Redesigning a small binder for an RNase regulator domain, one mutant at a time

The target was a Regulator of ribonuclease activity B domain-containing protein from Paracoccaceae, possibly one domain of a longer chain. Every structure described here was modelled, and whether a replacement strengthened, weakened or preserved binding was likewise judged by computation, never by measurement. Whether any of these designs binds in reality is unknown.

Target sequence: MSDWDYEHQKAVTALTLKQIAEEGDLDEAVEVTLDLEFLPGDGADAEACAKALTSFGYEVEVQEDGMISASIGGVPLTLDGVWTQEERATKIALTRGYTPDGWGFWEP

The site combined helix, strand and loop surfaces. Its helices offered H8, L15, T16, Q19, I20 and E23, among others. Its strands carried acidic D35, E37, E61 and D101, along with W103, F105 and W106. W4, L26 and E107 sat in loops. So the binder faced two kinds of surface, one negatively charged and one greasy and aromatic.

The binder was a 66-residue chain of helices with two short strands.

Starting binder: QRPYGTLRSIIRRLEKAEDPEVKYLIEEYKKISASNKEEIKKLIKILKEEFGMPVPPFNLEELEEQ

Here is the predicted structure of the unmutated complex.
Amino acid sequence: MSDWDYEHQKAVTALTLKQIAEEGDLDEAVEVTLDLEFLPGDGADAEACAKALTSFGYEVEVQEDGMISASIGGVPLTLDGVWTQEERATKIALTRGYTPDGWGFWEP
Amino acid sequence: QRPYGTLRSIIRRLEKAEDPEVKYLIEEYKKISASNKEEIKKLIKILKEEFGMPVPPFNLEELEEQ
């Protein structure tokens, strides 16, 4: 069983947020619109993935190259805030044949 | 407007940027083979030092599979 390493990914996310806080110019109380991005794997079902993510409250875009972007606003720029969304969306996407490929946001 | 996030997310956002110098860097990034780790390190340095982007630590194992 090839499972996504959630523990490792959470540590990477925590490190990324630390670097953003140290190198960024953002207000400590900032909330962002978080974009979670997923690559299609073999047999990926774009309609099913988009529908499932939408039902959990994400704004979903299936891009021309086949990637899916799931967006949600009001996310505190903290490990708890970001990881809650990353973990949930990742679990949904993996069951529809999509693999996490990072996350980001535009400077608010 | 500055992009934040994981390396690949930042690269994708920069591909949509209208700044010609940034677009040039993105085109150089696309030419880099995943096995050419030294060139990837150089690009990450440029993005951090010249464009002030808060990118994560370089992890070659993670980049190999992208």

In the starting model, the binder's first residues ran along the target's F105, W106 and E107. Its first helix set R8, R12 and R13 near D35, E37 and D101, and its P54 and P57 rested near E23, L15 and Q19. This design was the first running best.

1. The first mutant carried one replacement, R13L, in the binder's first helix. Should the binder carry R13L, its affinity for the target was predicted to fall. In the running best, R13 formed salt bridges with the target's D35 and E37, hydrogen-bonded through its side chain to the backbone of G104, and lay against F105 and W106. For L13 the model gave no arrangement worth trusting. A likely reason is that leucine, being uncharged, could not answer those two acids. The starting design stayed the running best.

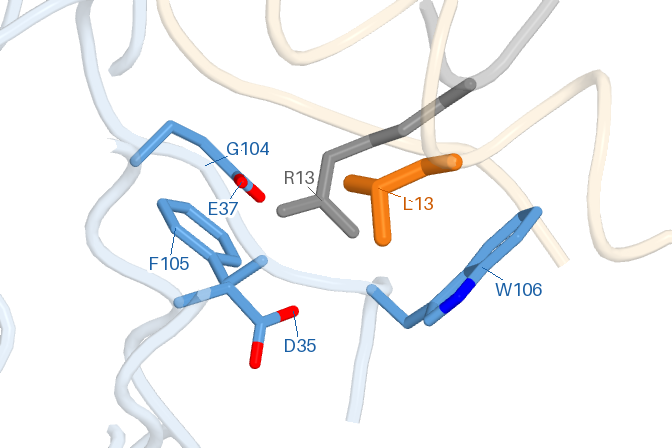
Close-up of R13L, with the old side chain in gray, the new one in orange and the target's D35, E37, G104, F105 and W106 in blue. These views use one predicted model apiece and draw its polar contacts as dashes; a bond that most other predictions lack is treated as absent in the text.

2. The second mutant paired Q1F, in the leading loop, with R13Q, in the first helix. If Q1F/R13Q was engineered into this binder, the target was expected to find it a looser partner. Q1 had touched the target's W106 and hydrogen-bonded through its side chain to the backbone of E107, while R13 had held D35 and E37. Neither new residue was placed reliably. Glutamine is polar but uncharged, so the lost salt bridges may have mattered here too, though the pair cannot be split. Neither replacement was kept.

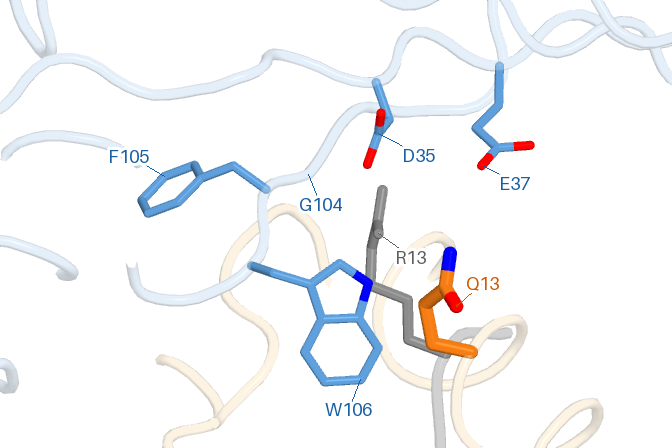
Close-up of R13Q, with the target's D35, E37, G104, F105 and W106.

3. The third mutant joined S9E, in the first helix, to P56L, in the loop before the last helix. The predicted binding outcome for S9E/P56L, with the running best as the point of comparison, was close to a wash. S9 had hydrogen-bonded to the target's E37 and to the backbone of W103 and G104; E9 instead put a negative charge near E37. P56 had only grazed T16 and Q19, whereas L56 lay against T16, I20 and W103. The whole pose also moved. Perhaps the greasy contacts at 56 offset the clash of charge at 9, but nothing isolated either effect. The running best was unchanged.

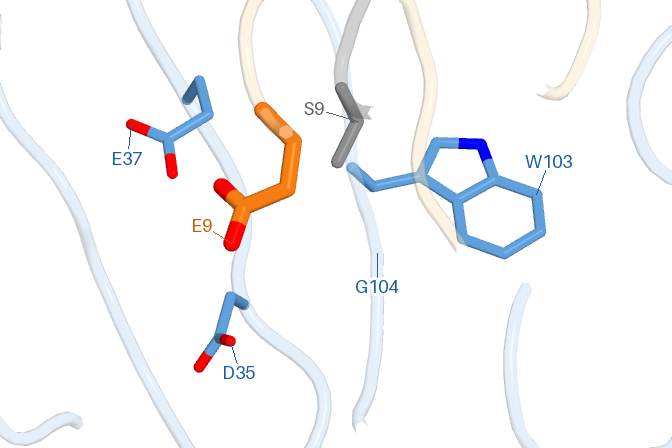
Close-up of S9E, with the target's D35, E37, W103 and G104.

4. The fourth mutant held two first-helix replacements, S9T and R12N. With S9T/R12N, the hold of the binder on the target was predicted to loosen. R12 had formed salt bridges with the target's E37 and D101 and lain against M67, beside the hydrogen bonds of S9. The model settled on no dependable position for T9 or N12. Asparagine is shorter than arginine and carries no charge, which probably hurt beside two acids, but the share owed to S9T is unknown. Both replacements were dropped.

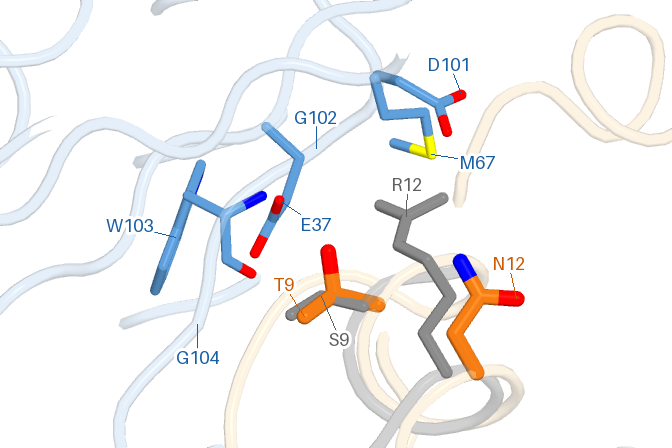
Close-up of S9T and R12N, with the target's E37, M67, D101, G102, W103 and G104.

5. The fifth mutant combined P3Y, in the first strand, with P56I, in the loop before the last helix. P3Y/P56I within the binding region of the binder was predicted to favor binding to the target, and by a large margin. P3 had touched only the target's W106. Y3 kept that contact, added G104 and F105, and hydrogen-bonded to D35. I56 reached T16, I20 and W103, where P56 had barely met T16 and Q19. The pose shifted as well. Tyrosine offers both an aromatic ring and a polar hydroxyl, which plausibly suited this mixed patch, but the two replacements were never tested apart. Both were carried forward, and this mutant became the running best.

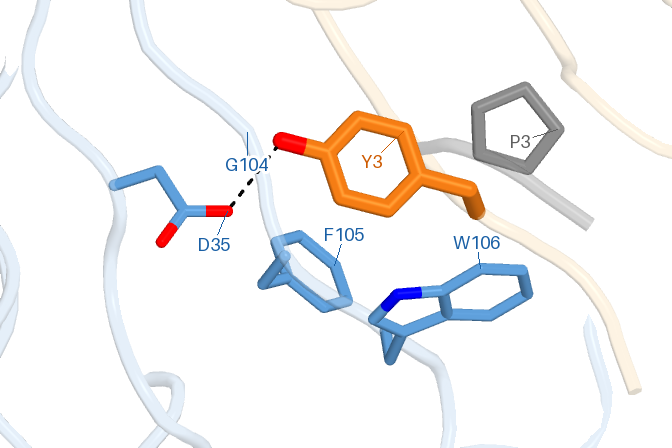
Close-up of P3Y, with the target's D35, G104, F105 and W106.

6. The sixth mutant added R2L, in the leading loop, and F58K, in the loop before the last helix. Once R2L/F58K was introduced, the binder became, by prediction, neither a clearly tighter nor a clearly weaker binder. L2 kept all of R2's contacts with the target's E107, including those made by the backbone. F58 had spread over W4, Q9, P100, D101, G102 and W103; K58 gave up most of that for a salt bridge with D101, while its backbone still hydrogen-bonded to Q9. The new charge pairing may have paid for the lost greasy contact. The running best did not change.

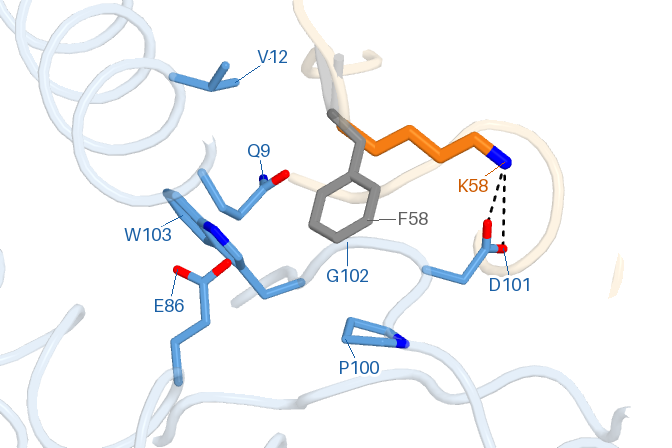
Close-up of F58K, with the target's Q9, V12, E86, P100, D101, G102 and W103.

7. The seventh mutant carried F58K alone. Should the binder carry F58K, its affinity for the target was predicted to fall, and steeply. This time K58 found no lasting contact with the target, the pose shifted, and R8 came away from the target's E37 and M67. Losing a large aromatic side chain from a surface that includes W4 and W103 is a reasonable explanation. Why the same lysine fared so much better beside L2 is not explained by the contacts, since L2 touched the target just as R2 had. F58 stayed.

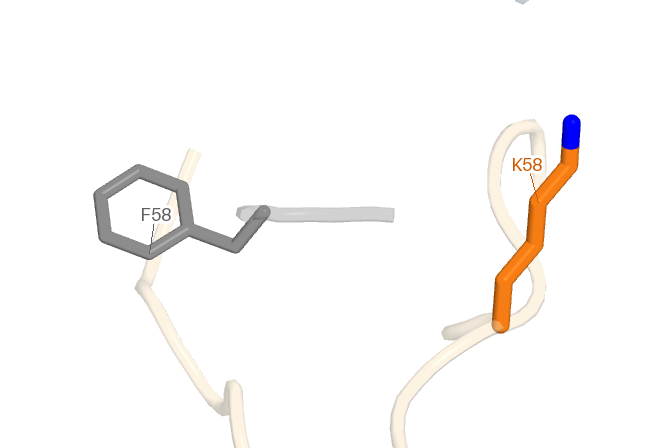
Close-up of F58K, with the old binder laid onto the new pose and no target residue close enough to be drawn.

8. The eighth mutant held E18D, in a loop after the first helix. If E18D was engineered into this binder, the target was expected to find it a practically unchanged partner. Neither E18 nor D18 kept any steady contact with the target. The two side chains share a negative charge and differ only slightly in length, so a small effect away from the interface was unsurprising. The running best kept E18.

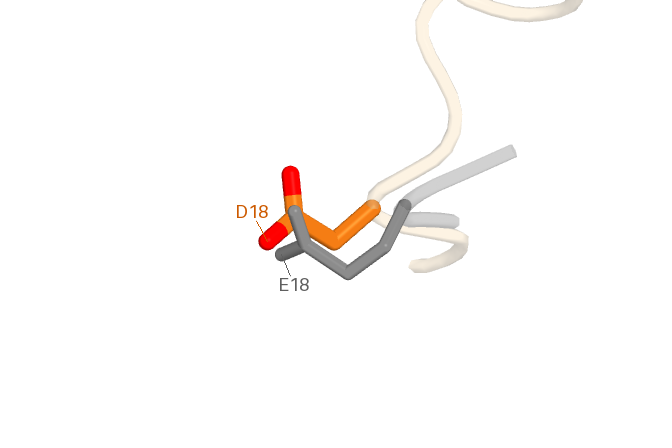
Close-up of E18D, with no target residue close enough to be drawn.

9. The ninth mutant carried R2L by itself. The predicted binding outcome for R2L, with the running best as the point of comparison, was roughly a wash. As before, position 2 held the target's E107 through two backbone hydrogen bonds, one to that residue's backbone and one to its side chain, and it stayed in contact with E107. Because the backbone did much of this work, the side chain's charge probably counted for little. R2 remained in the running best.

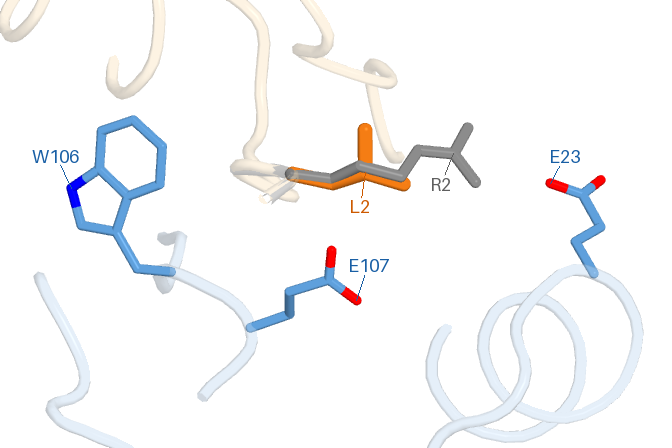
Close-up of R2L, with the target's E23, W106 and E107.

10. The tenth mutant returned to position 58 with F58I. With F58I, the hold of the binder on the target was predicted to be about unchanged. I58 touched only the target's D101, and lost both the wide contact of F58 and its backbone hydrogen bond to Q9. Elsewhere R2 gained a salt bridge with E107, R8 met L39, and R12 hydrogen-bonded to S69, while T6 lost its hydrogen bonds to W103. Those gains may have balanced the losses. F58 was retained.

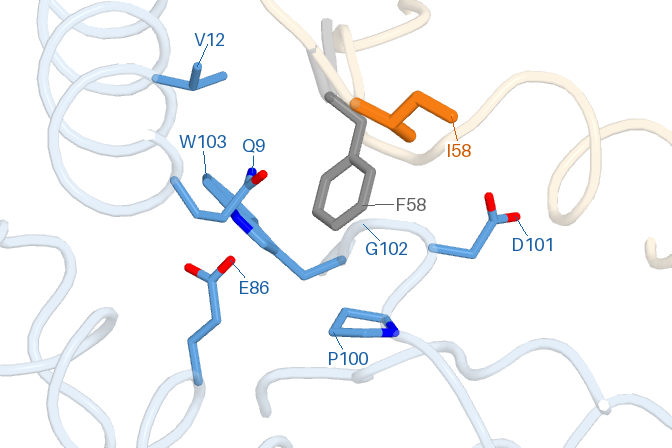
Close-up of F58I, with the target's Q9, V12, E86, P100, D101, G102 and W103.

11. The eleventh mutant combined R8Q, in the first helix, with I56R, in the loop before the last helix. R8Q/I56R within the binding region of the binder was predicted to disfavor binding to the target strongly. R8 had formed a salt bridge with the target's D101; Q8 merely touched it. I56 had lain against T16, I20 and W103, while R56 turned up beside Q19 and I20 with a salt bridge to E23. The pose moved too. One charge pairing was lost and another gained, so charge alone does not account for the drop; giving up the contact between I56 and W103 may have contributed. Neither replacement was kept.

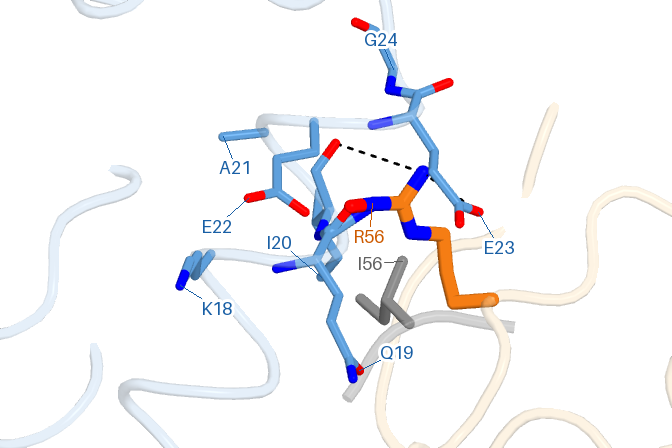
Close-up of I56R, with the old binder laid onto the new pose and the target's K18, Q19, I20, A21, E22, E23 and G24.

12. The twelfth mutant held F58G. Once F58G was introduced, the binder became, by prediction, a weaker binder. The backbone of G58 still hydrogen-bonded to the target's Q9, but every contact made by the phenylalanine ring was gone. Glycine has no side chain with which to cover W4, P100 or W103, and that empty space is the likeliest cause. The running best kept F58.

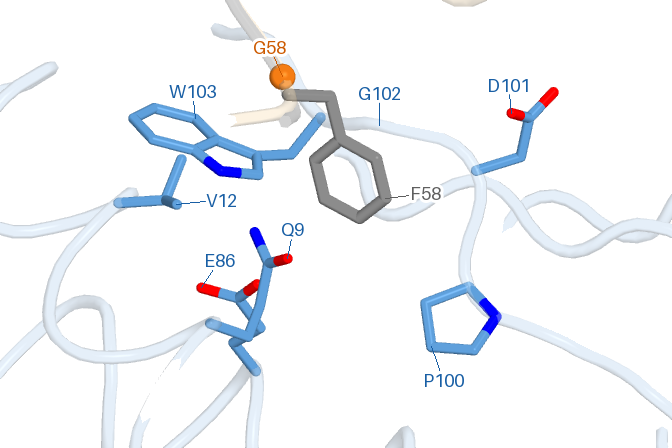
Close-up of F58G, with the target's Q9, V12, E86, P100, D101, G102 and W103.

13. The thirteenth mutant paired R13E, in the first helix, with F58M, in the loop before the last. Should the binder carry R13E/F58M, its affinity for the target was predicted to hold roughly steady. R13 had by now a salt bridge with the target's D35 only, and E13 gave that up, just grazing W106. M58 kept the backbone hydrogen bond to Q9 and touched G102 and W103. Y3, already bonded to D35, may have made the arginine less necessary than it was in the starting design. The running best stood.

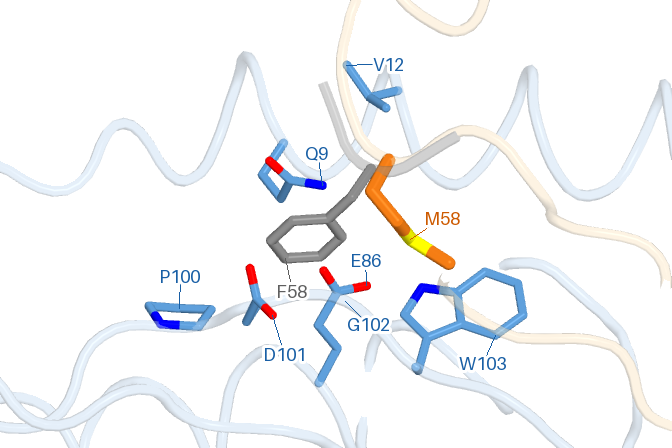
Close-up of F58M, with the target's Q9, V12, E86, P100, D101, G102 and W103.

14. The fourteenth mutant joined R2Q, in the leading loop, to L63Q, in the last helix. If R2Q/L63Q was engineered into this binder, the target was expected to find it a much looser partner. Q2 kept its backbone-to-backbone hydrogen bond with the target's E107 but lost the one to that residue's side chain. Q63 still touched L15. A polar glutamine against greasy L15 is a plausible weakness, yet the listed contacts changed too little to explain so large a drop. Both replacements were set aside.

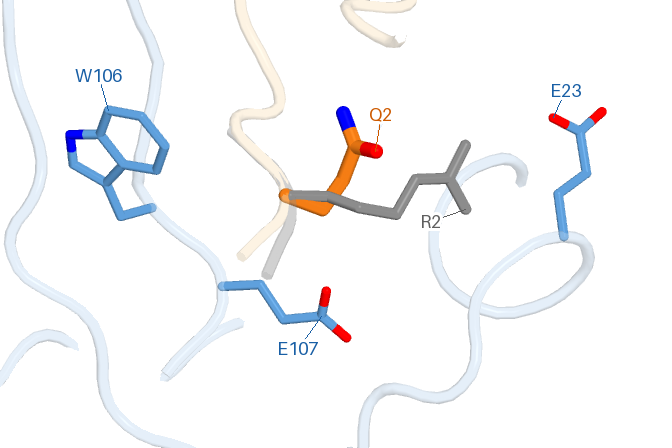
Close-up of R2Q, with the target's E23, W106 and E107.

15. The fifteenth mutant combined T6Y, in the loop before the first helix, with N59M, beside F58. The predicted binding outcome for T6Y/N59M, with the running best as the point of comparison, was a heavy loss. Y6 touched the target's G102 and W103 and kept a backbone pairing with W103, but lost the side-chain hydrogen bond T6 had made to that residue's backbone. M59 made no steady contact. R8 also left E37 and M67. The bulk of tyrosine may have disturbed its neighbors, though the pair leaves this open. T6 and N59 stayed.

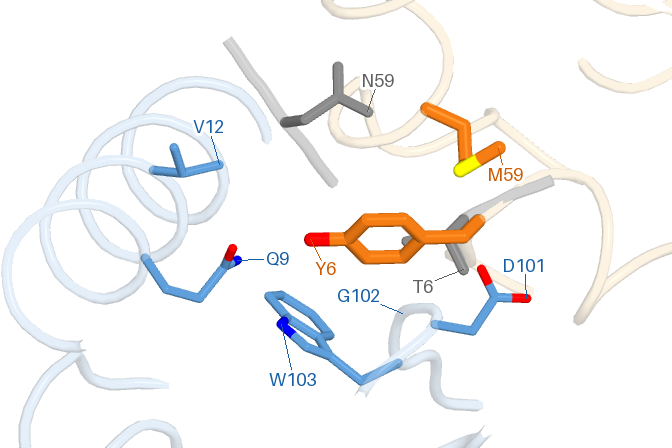
Close-up of T6Y and N59M, with the target's Q9, V12, D101, G102 and W103.

16. The sixteenth mutant tested N59V alone. With N59V, the hold of the binder on the target was predicted to loosen. Both N59 and V59 only brushed the target's V12, so the direct contact explains nothing. Farther off, R8 left E37, S9 left W103 and R12 left Q63, which may be part of the story. The running best kept N59.

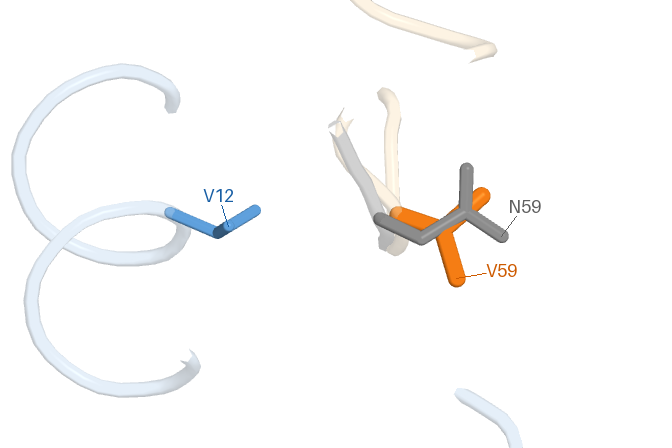
Close-up of N59V, with the target's V12.

17. The seventeenth mutant carried P54V, in the second strand. P54V within the binding region of the binder was predicted to favor binding to the target. P54 had no steady contact in the running best, and V54 only skimmed the target's E23. Elsewhere K16 hydrogen-bonded to Q63, R12 to S69, and the backbone of P57 to T16, while T6 lost its hydrogen bonds to W103. The added polar contacts may have helped, but the last two had also appeared in mutants that did not improve, so much of the gain is unexplained. V54 was carried forward with Y3 and I56 in a new running best.

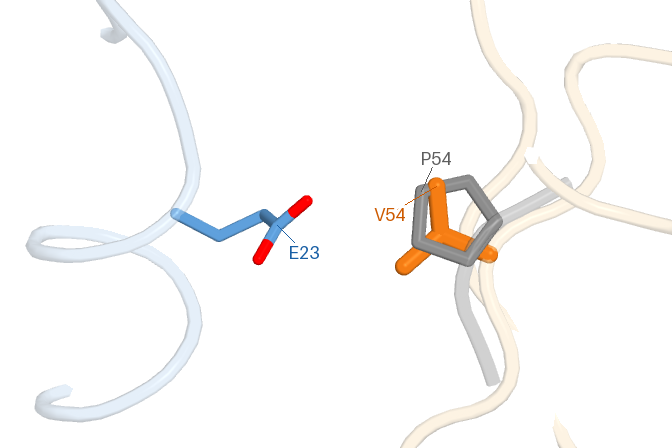
Close-up of P54V, with the target's E23.

18. The eighteenth mutant held R8V, in the first helix, and L60H, in the last. Once R8V/L60H was introduced, the binder became, by prediction, a far weaker binder. V8 still touched the target's M67 but lost the salt bridge with D101 and the contact with L39. L60 had rested on H8; H60 held nothing steadily. The pose shifted, and R12 lost its salt bridge with E37. An uncharged valine could not pair with D101, a probable part of the cost, though L60H was never separated from it. Neither replacement was kept.

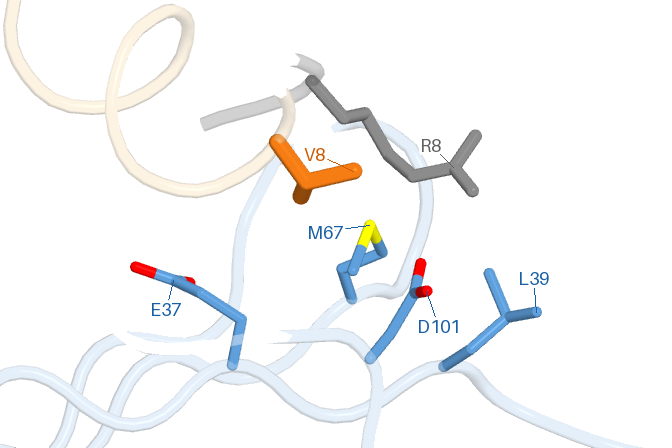
Close-up of R8V, with the target's E37, L39, M67 and D101.

The overall best was therefore the seventeenth mutant, which differed from the starting design by P3Y, P54V and P56I and was predicted to bind far better.

Final binder: QRYYGTLRSIIRRLEKAEDPEVKYLIEEYKKISASNKEEIKKLIKILKEEFGMVVIPFNLEELEEQ

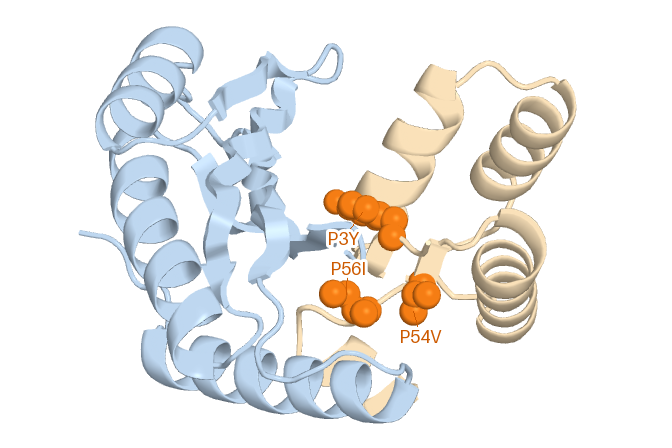
The whole final complex, with the target in pale blue, the binder in pale orange and the side chains that differ from the start as orange spheres.

What did this target want from a binder? The predictions favored a positively charged first helix facing its acids. In the final model R8 met D101, R12 met E37, R13 met D35 and K16 met E61. Replacing R8 or R12 with an uncharged residue never helped, although each was tested only alongside another change. R13 mattered in the starting design, but its need looked weaker once Y3 was present.

At position 3, the predictions favored an aromatic side chain with a polar end, set among D35, F105 and W106. At 56 they favored a greasy one near T16, I20 and W103. Those two arrived together, so their shares remain unknown. At 58, phenylalanine was never beaten: isoleucine roughly matched it, as did methionine in a pair, while glycine was worse and lysine was unreliable. Position 2 tolerated leucine, apparently because its backbone held E107.

In the last helix, L60 and L63 offered greasy contact to H8, V12 and L15, and polar replacements there appeared only in mutants that fell far behind. The predictions also advised leaving N59 alone, being wary of bulk at T6, and preferring valine to proline at 54, even where the contacts gave little reason why.